The target is a bacterial retroviral-like aspartic protease: MAVIIKRIRLRGSKGEVERDAIFDSGATYSCIRPELAEALGMVEPLPEPMEFATAEDGRRVTALGRVTLNFYIGEYRFSDEFMVIEGLSDGVIIGAATLQKWRLKLDFERDEVIVDPRVTKLWLLAVKEVLCSDSPKG

The starting binder is a nanobody, numbered sequentially rather than by an antibody scheme: EVQLVESGGGLVQAGGSLRLSCVASGITLGRYFLAWYRQPPGNERDWVATISRSATAYADSVKGRFTVSRDNAKNTLYLQMNSLEPEDTATYYCWDSYNKIWGQGTLVTVSS

A model of the two together, with the target as the first chain:
């Protein structure tokens, strides 16, 4: 399984850090080590544990918590939940669910993460009228 | 010797209460996540509760009846079990996620 390592800015409600992250389409969910998670955001227990299979035969890893963070590639902002994994040597992994959510593409030939700027624009199209009295359109 | 030792199990009537303790020796309890699991007779080990540094989570079957807590000064994890039901009968284990160690278990039997 090929991966791309890129320096990103991570930001949560409690702080931010710039560090290398692994973009790994072989990881189902994004993951983060607990000391980073606690420094960056509000870590909460998962409503039930989440078990991961690893490449090591028969070895399982269990996540008991999560944190929601922003991460930035250049000037583009992204966000997702990160599963908190104790003993995660790499610190931060951006997994397949996050890559798909934000349509991030991995270009292994150029060692790049490709951003589609269209997905970074946020829409609320289902709302025809806002509860703000100075908004004349619905 | 590095170990987690659960205590406080026993026989109790339905509707009763027990308080389980999990004391770490030879190590300090992990600072991020601790959990309780239980293994009913003849069944797999089921998750019961998790405590982080600031919050808790519970399995639906025990929510509102069980409370997990920790006392770092005593290096101890607790499980307060109220309104016990026969289906709560199991061996209860503590799990330290940081140190990757299970306790040896304490048996809880709830009679009807």

The site on the target combines a helical patch (Pro34, Glu35, Glu38), a loop from Val43 to Pro49, and a neighboring surface formed by Thr62, Leu64, Gly65, Val84 and Glu86. It mixes greasy side chains with acidic ones. Every structure and binding outcome here is computed, not measured. Each variant is built on the best design so far, the working design, and compared with it.

With Arg53Tyr, the interface is likely worse than the starting design's. Binder Arg53, in CDR2, just grazes target Glu38, and the tyrosine version has no reliable pose. Even at that distance, a positive charge near the glutamate may be worth more than an aromatic ring.

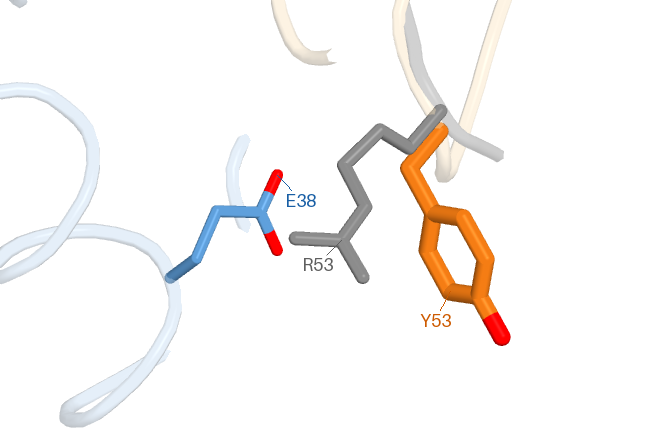
Arg53Tyr beside target Glu38, with the old side chain in gray, the new one in orange and target residues in blue. In every panel, a dashed line is a polar contact in that particular model; only those that persist from model to model count as bonds in the text.

Next comes Ala57Ile, which appears to impair binding in the model. This CDR2 alanine rests against target Pro45, and with isoleucine the binder cannot be placed with confidence. A branched side chain probably needs more room than the proline leaves.

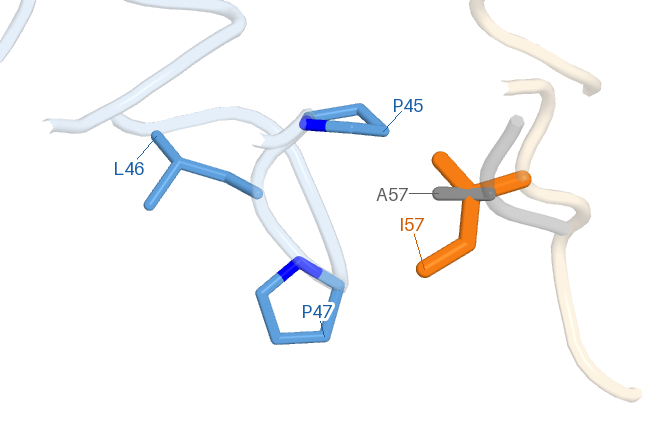
Ala57Ile with target Pro45, Leu46 and Pro47.

With Ala55Ser and Ser97Phe together, the predicted hold on the target loosens. Binder Ala55 lies against target Pro45, while Ser97, in CDR3, hydrogen-bonds to target Glu86. Phenylalanine cannot make that side-chain bond, but the pose is uncertain and either change could be responsible.

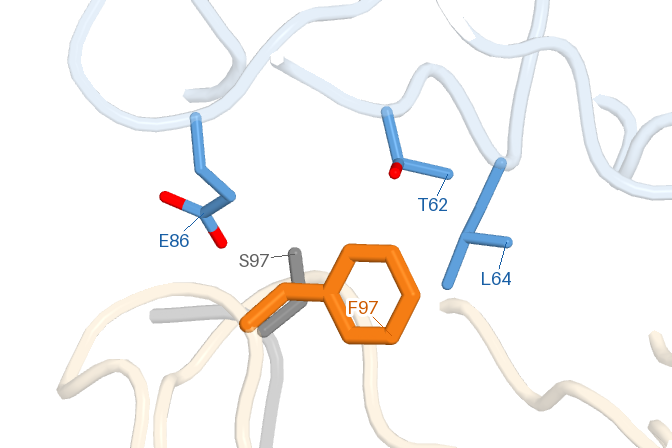
Ser97Phe with target Thr62, Leu64 and Glu86.

The binder carrying Tyr32Thr and Tyr98Asp is a weaker predicted hit than the working design. Tyr32, in CDR1, spreads across target Pro34, Glu35, Glu38 and Glu86. Tyr98, in CDR3, leans on Glu86 and bonds to it through the backbone. No dependable pose emerges, perhaps because threonine covers less surface, or because aspartate brings negative charge to an acidic patch.

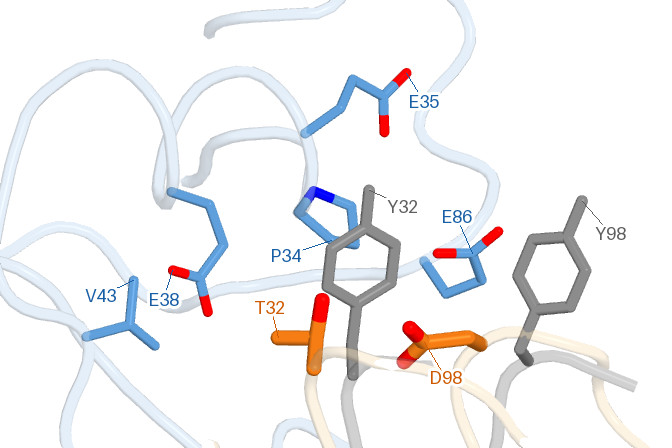
Tyr32Thr and Tyr98Asp with target Pro34, Glu35, Glu38, Val43 and Glu86.

Ser52Ile plus Ala55Tyr is predicted to be detrimental to binding. In CDR2, Ser52 skims target Val43 and Pro45, and Ala55 sits on Pro45. Enlarging both may crowd the target's loop, although the model settles on no arrangement that would show it.

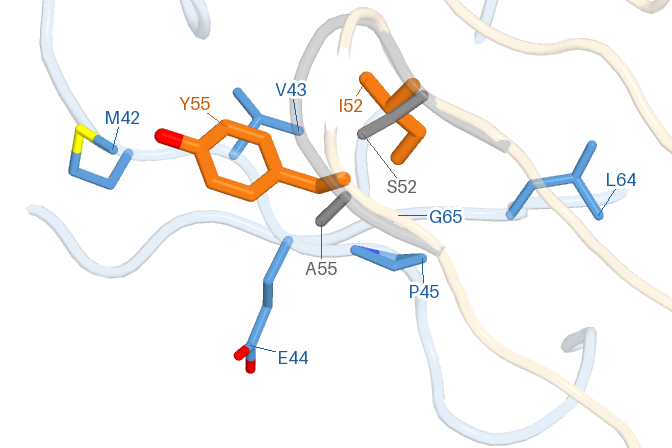
Ser52Ile and Ala55Tyr with target Met42 to Pro45, Leu64 and Gly65.

The Tyr32Arg variant is expected to be a worse binder than the working design. Arginine might seem a natural partner for the three target glutamates around Tyr32, yet its pose is unreliable. The flat ring, which also covers target Pro34, apparently offers something that charge cannot replace.

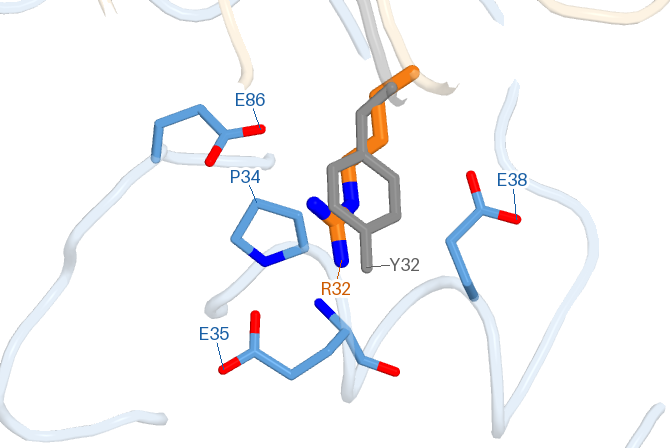
Tyr32Arg among target Pro34, Glu35, Glu38 and Glu86.

With Thr56Ile, the interface is likely about as good as before. Both side chains at this CDR2 position only brush target Pro45, so the added greasiness has little to act on. Binder Arg53 now settles against target Glu38, but the variant is not kept.

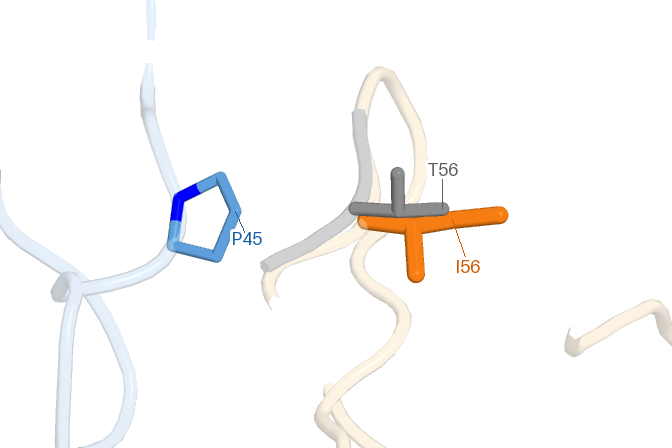
Thr56Ile near target Pro45.

Modeled on its own, Ser97Tyr appears to impair binding. The serine's hydrogen bond to target Glu86 gives way to an uncertain pose. Tyrosine also has a hydroxyl, but carries it at the far end of a bulky ring, which suggests that this spot needs a short donor.

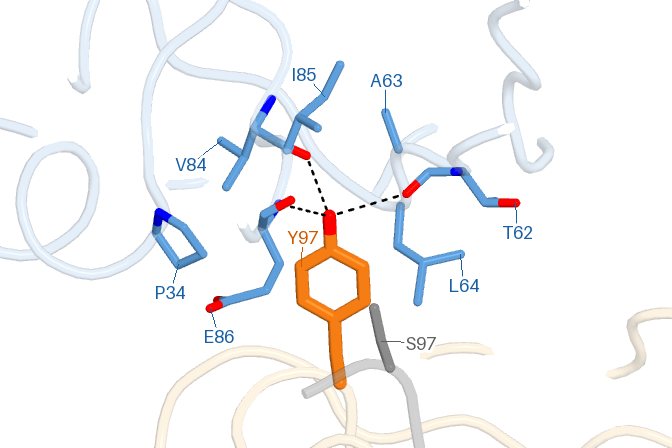
Ser97Tyr with target Pro34, Thr62 to Leu64, and Val84 to Glu86.

With Phe33Tyr and Ser97His, the computed grip loosens. Binder Phe33, in CDR1, nestles against target Val43, Leu64, Gly65 and Val84, a nonpolar patch where an extra hydroxyl may be unwelcome. Histidine, meanwhile, replaces the serine that bonds to target Glu86. There is no trustworthy pose, and the two effects cannot be separated.

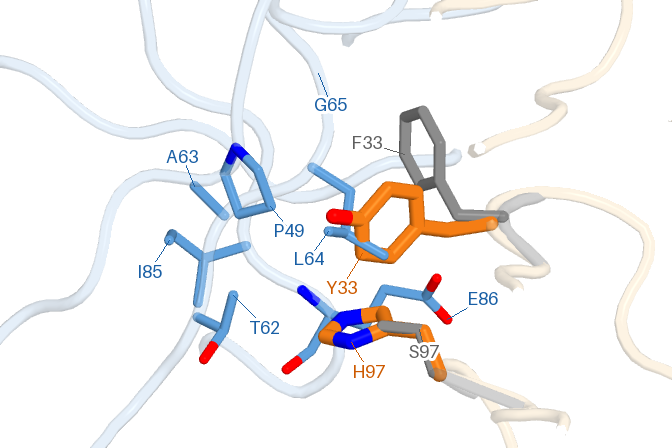
Phe33Tyr and Ser97His laid onto the earlier design's pose, with target Pro49, Thr62 to Gly65, Ile85 and Glu86.

Thr50Tyr gives a weaker predicted hit. Thr50, in CDR2, is another binder residue pressed against target Pro45, and the tyrosine variant finds no convincing placement. A large ring plausibly overfills the space that threonine occupies.

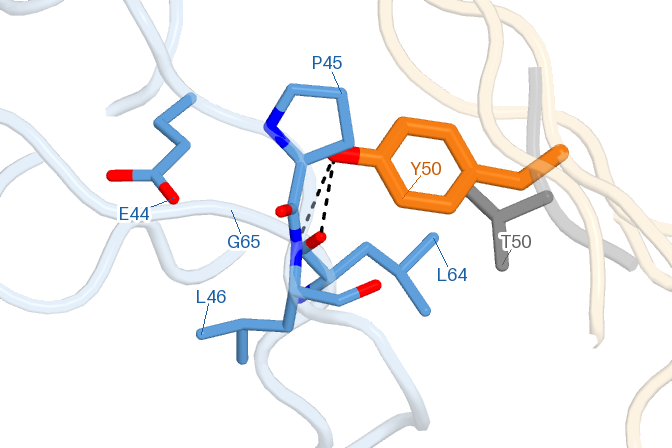
Thr50Tyr with target Glu44 to Leu46, Leu64 and Gly65.

Applied together, Phe33Gln and Arg53His are predicted to harm binding. Glutamine puts a polar amide where binder Phe33 meets the target's greasy patch, and histidine largely gives up the positive charge near target Glu38. Either could explain the result, and the pose is too doubtful to decide.

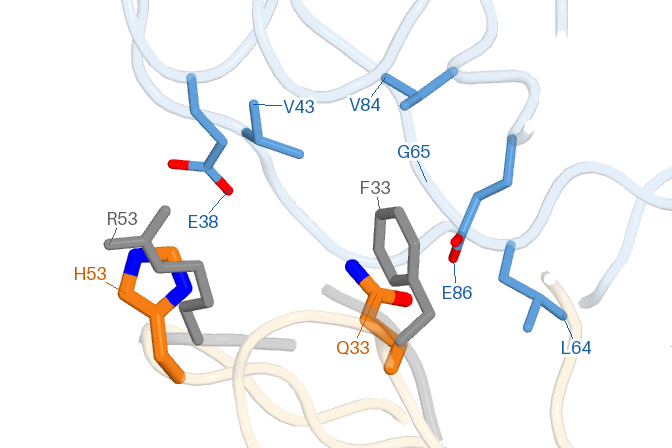
Phe33Gln and Arg53His laid onto the earlier design's pose, with target Glu38, Val43, Leu64, Gly65, Val84 and Glu86.

The Thr56Ala variant is predicted to be a far better binder, and it becomes the working design. Alanine, like threonine, hardly reaches target Pro45. Binder Arg53 comes to rest on target Glu38, but it also did so with isoleucine, so the contacts do not explain the gain. Threonine and isoleucine both branch next to the backbone, and removing that branch may let CDR2 sit more comfortably.

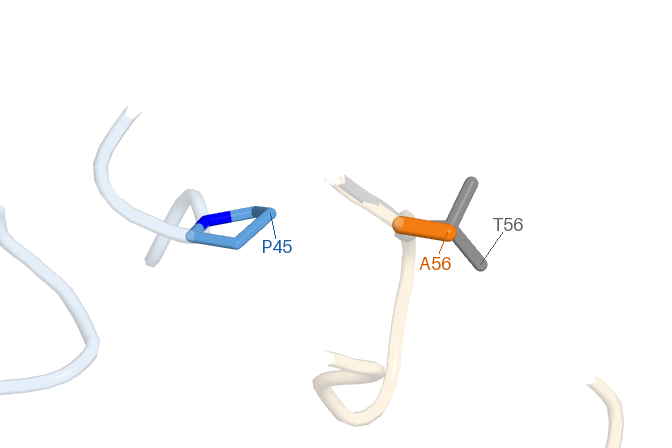
Thr56Ala near target Pro45.

Adding Ala55Gly and Tyr98Lys likely improves the interface, and both are carried forward. Glycine makes less contact with target Pro45 than alanine did, while binder Ser52 now packs against that proline. Lysine loses the backbone hydrogen bond to target Glu86 and only grazes it. A closer fit of CDR2 or a favorable charge near the glutamate could be at work, but neither change is tested alone.

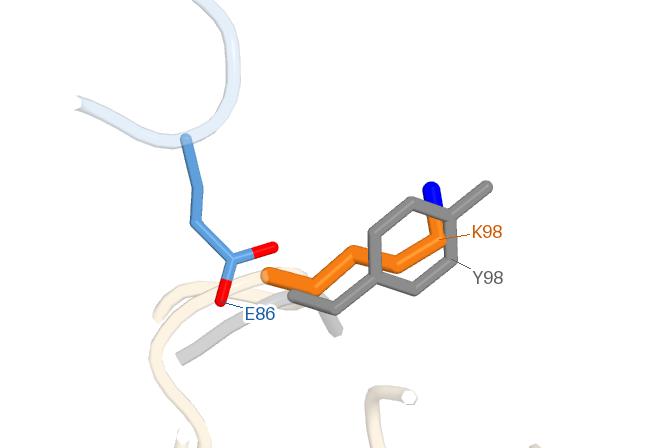
Tyr98Lys near target Glu86.

Gly55Arg, modeled on this new working design, appears to impair binding severely. The arginine packs against target Pro45, as does binder Thr50, but binder Ser54 loses a hydrogen bond to the backbone of target Val43. The long side chain seems to buy its contact at the expense of how CDR2 sits.

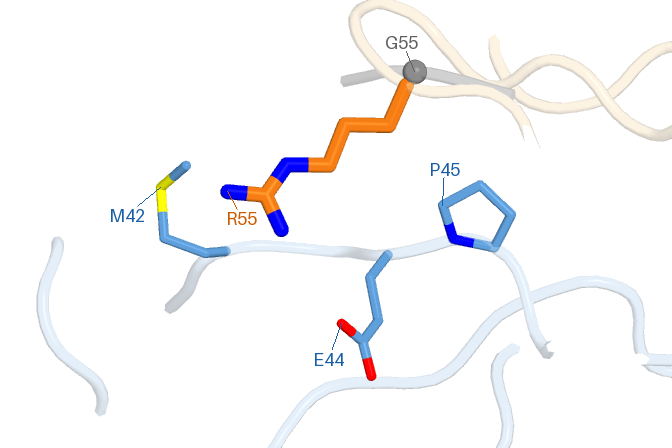
Gly55Arg with target Met42, Glu44 and Pro45.

With Ser52Arg and Lys100His, the predicted hold loosens sharply. In the working design, Ser52 lies against target Pro45, and Lys100, in CDR3, hydrogen-bonds to the backbone of target Glu86. The variant cannot be positioned reliably. Arginine may be too large for its spot, histidine too short to reach, or both.

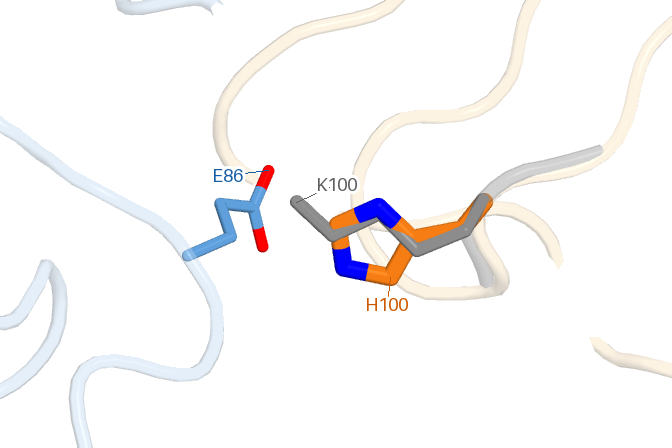
Lys100His laid onto the earlier design's pose, with target Glu86.

The binder with Tyr32Trp and Gly55Leu is a much weaker predicted hit. Tryptophan covers the same target residues as tyrosine, and leucine lies against target Glu44 and Pro45. However, binder Ser52 comes off Pro45, Ser54 loses its bond to Val43, and Ser97 no longer packs against Glu86. The lost Ser54 bond echoes Gly55Arg and points toward bulk at position 55, though tryptophan may share the blame.

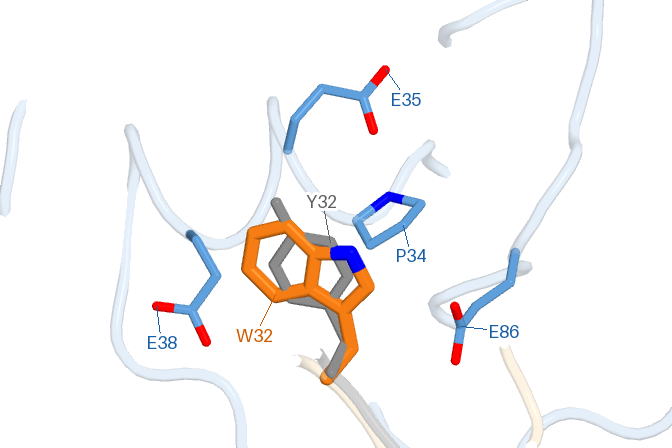
Tyr32Trp among target Pro34, Glu35, Glu38 and Glu86.

Arg53Ser is predicted to be detrimental to binding. Serine forms a hydrogen bond to target Glu38, which the arginine only skims in the working design, so the contacts alone would suggest a gain. As with tyrosine here, the lost positive charge is a plausible cost.

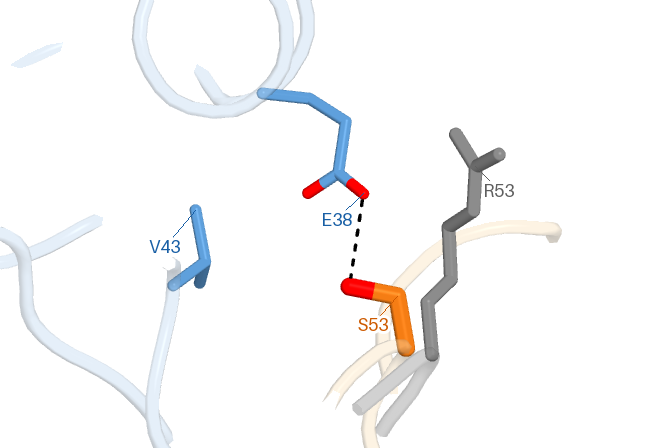
Arg53Ser with target Glu38 and Val43.

The variant with Ser54Thr and Lys98Gly is expected to bind about as well as the working design, and is not adopted. Threonine keeps the hydrogen bond to the backbone of target Val43, and glycine restores a backbone bond to target Glu86. Binder Arg31 gains a salt bridge with Glu38 and Ala57 meets Pro47, while Ser97 stops packing against Glu86. These shifts may roughly cancel.

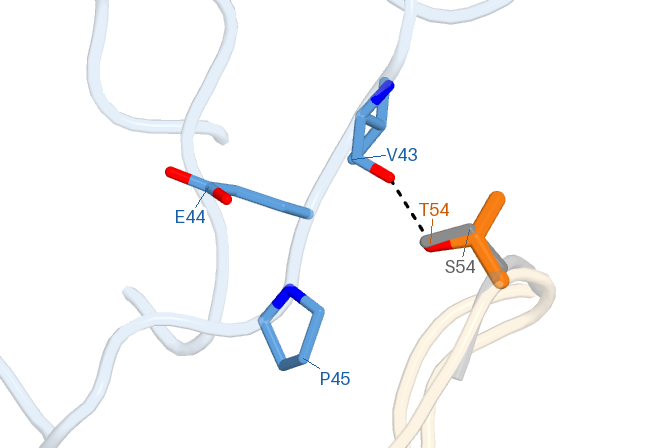
Ser54Thr with target Val43, Glu44 and Pro45.

The best design overall carries Ala55Gly, Thr56Ala and Tyr98Lys. It is predicted to bind far better than the start, with a confidently modeled interface: EVQLVESGGGLVQAGGSLRLSCVASGITLGRYFLAWYRQPPGNERDWVATISRSGAAYADSVKGRFTVSRDNAKNTLYLQMNSLEPEDTATYYCWDSKNKIWGQGTLVTVSS

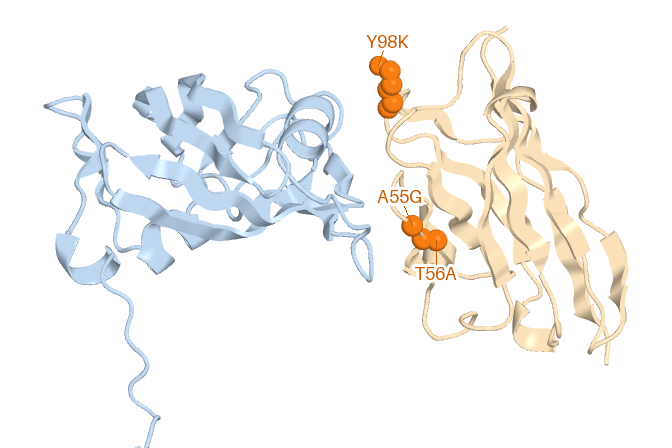
The final complex, with the target in pale blue, the binder in pale orange and the side chains that differ from the start as orange spheres.

For this target, the predictions favor a binder that lays aromatic rings on the broad surfaces. Binder Tyr32 covers target Pro34 and the nearby glutamates, Phe33 covers Val43, Leu64, Gly65 and Val84, and framework Trp47, never varied, covers Pro47 to Pro49. Target Glu86 is best met by a short donor, Ser97, with Lys100 bonding to its backbone. Keeping Arg53 near target Glu38 is also favored, while position 98 appears more forgiving.

Along the target's loop, the predictions favor a CDR2 built from small residues. Binder Ser52 and Ala57 rest on Pro45, Thr50 now lies against Leu64, and a serine or threonine at 54 bonds to the backbone of Val43. Gly55 and Ala56 make little contact themselves, yet alanine at 56 brings the largest computed gain. The things to avoid are added bulk at 50, 55, 57 and 97, and probably 52, along with giving up the ring at 32 or making position 33 more polar, though that last change was only tried alongside others.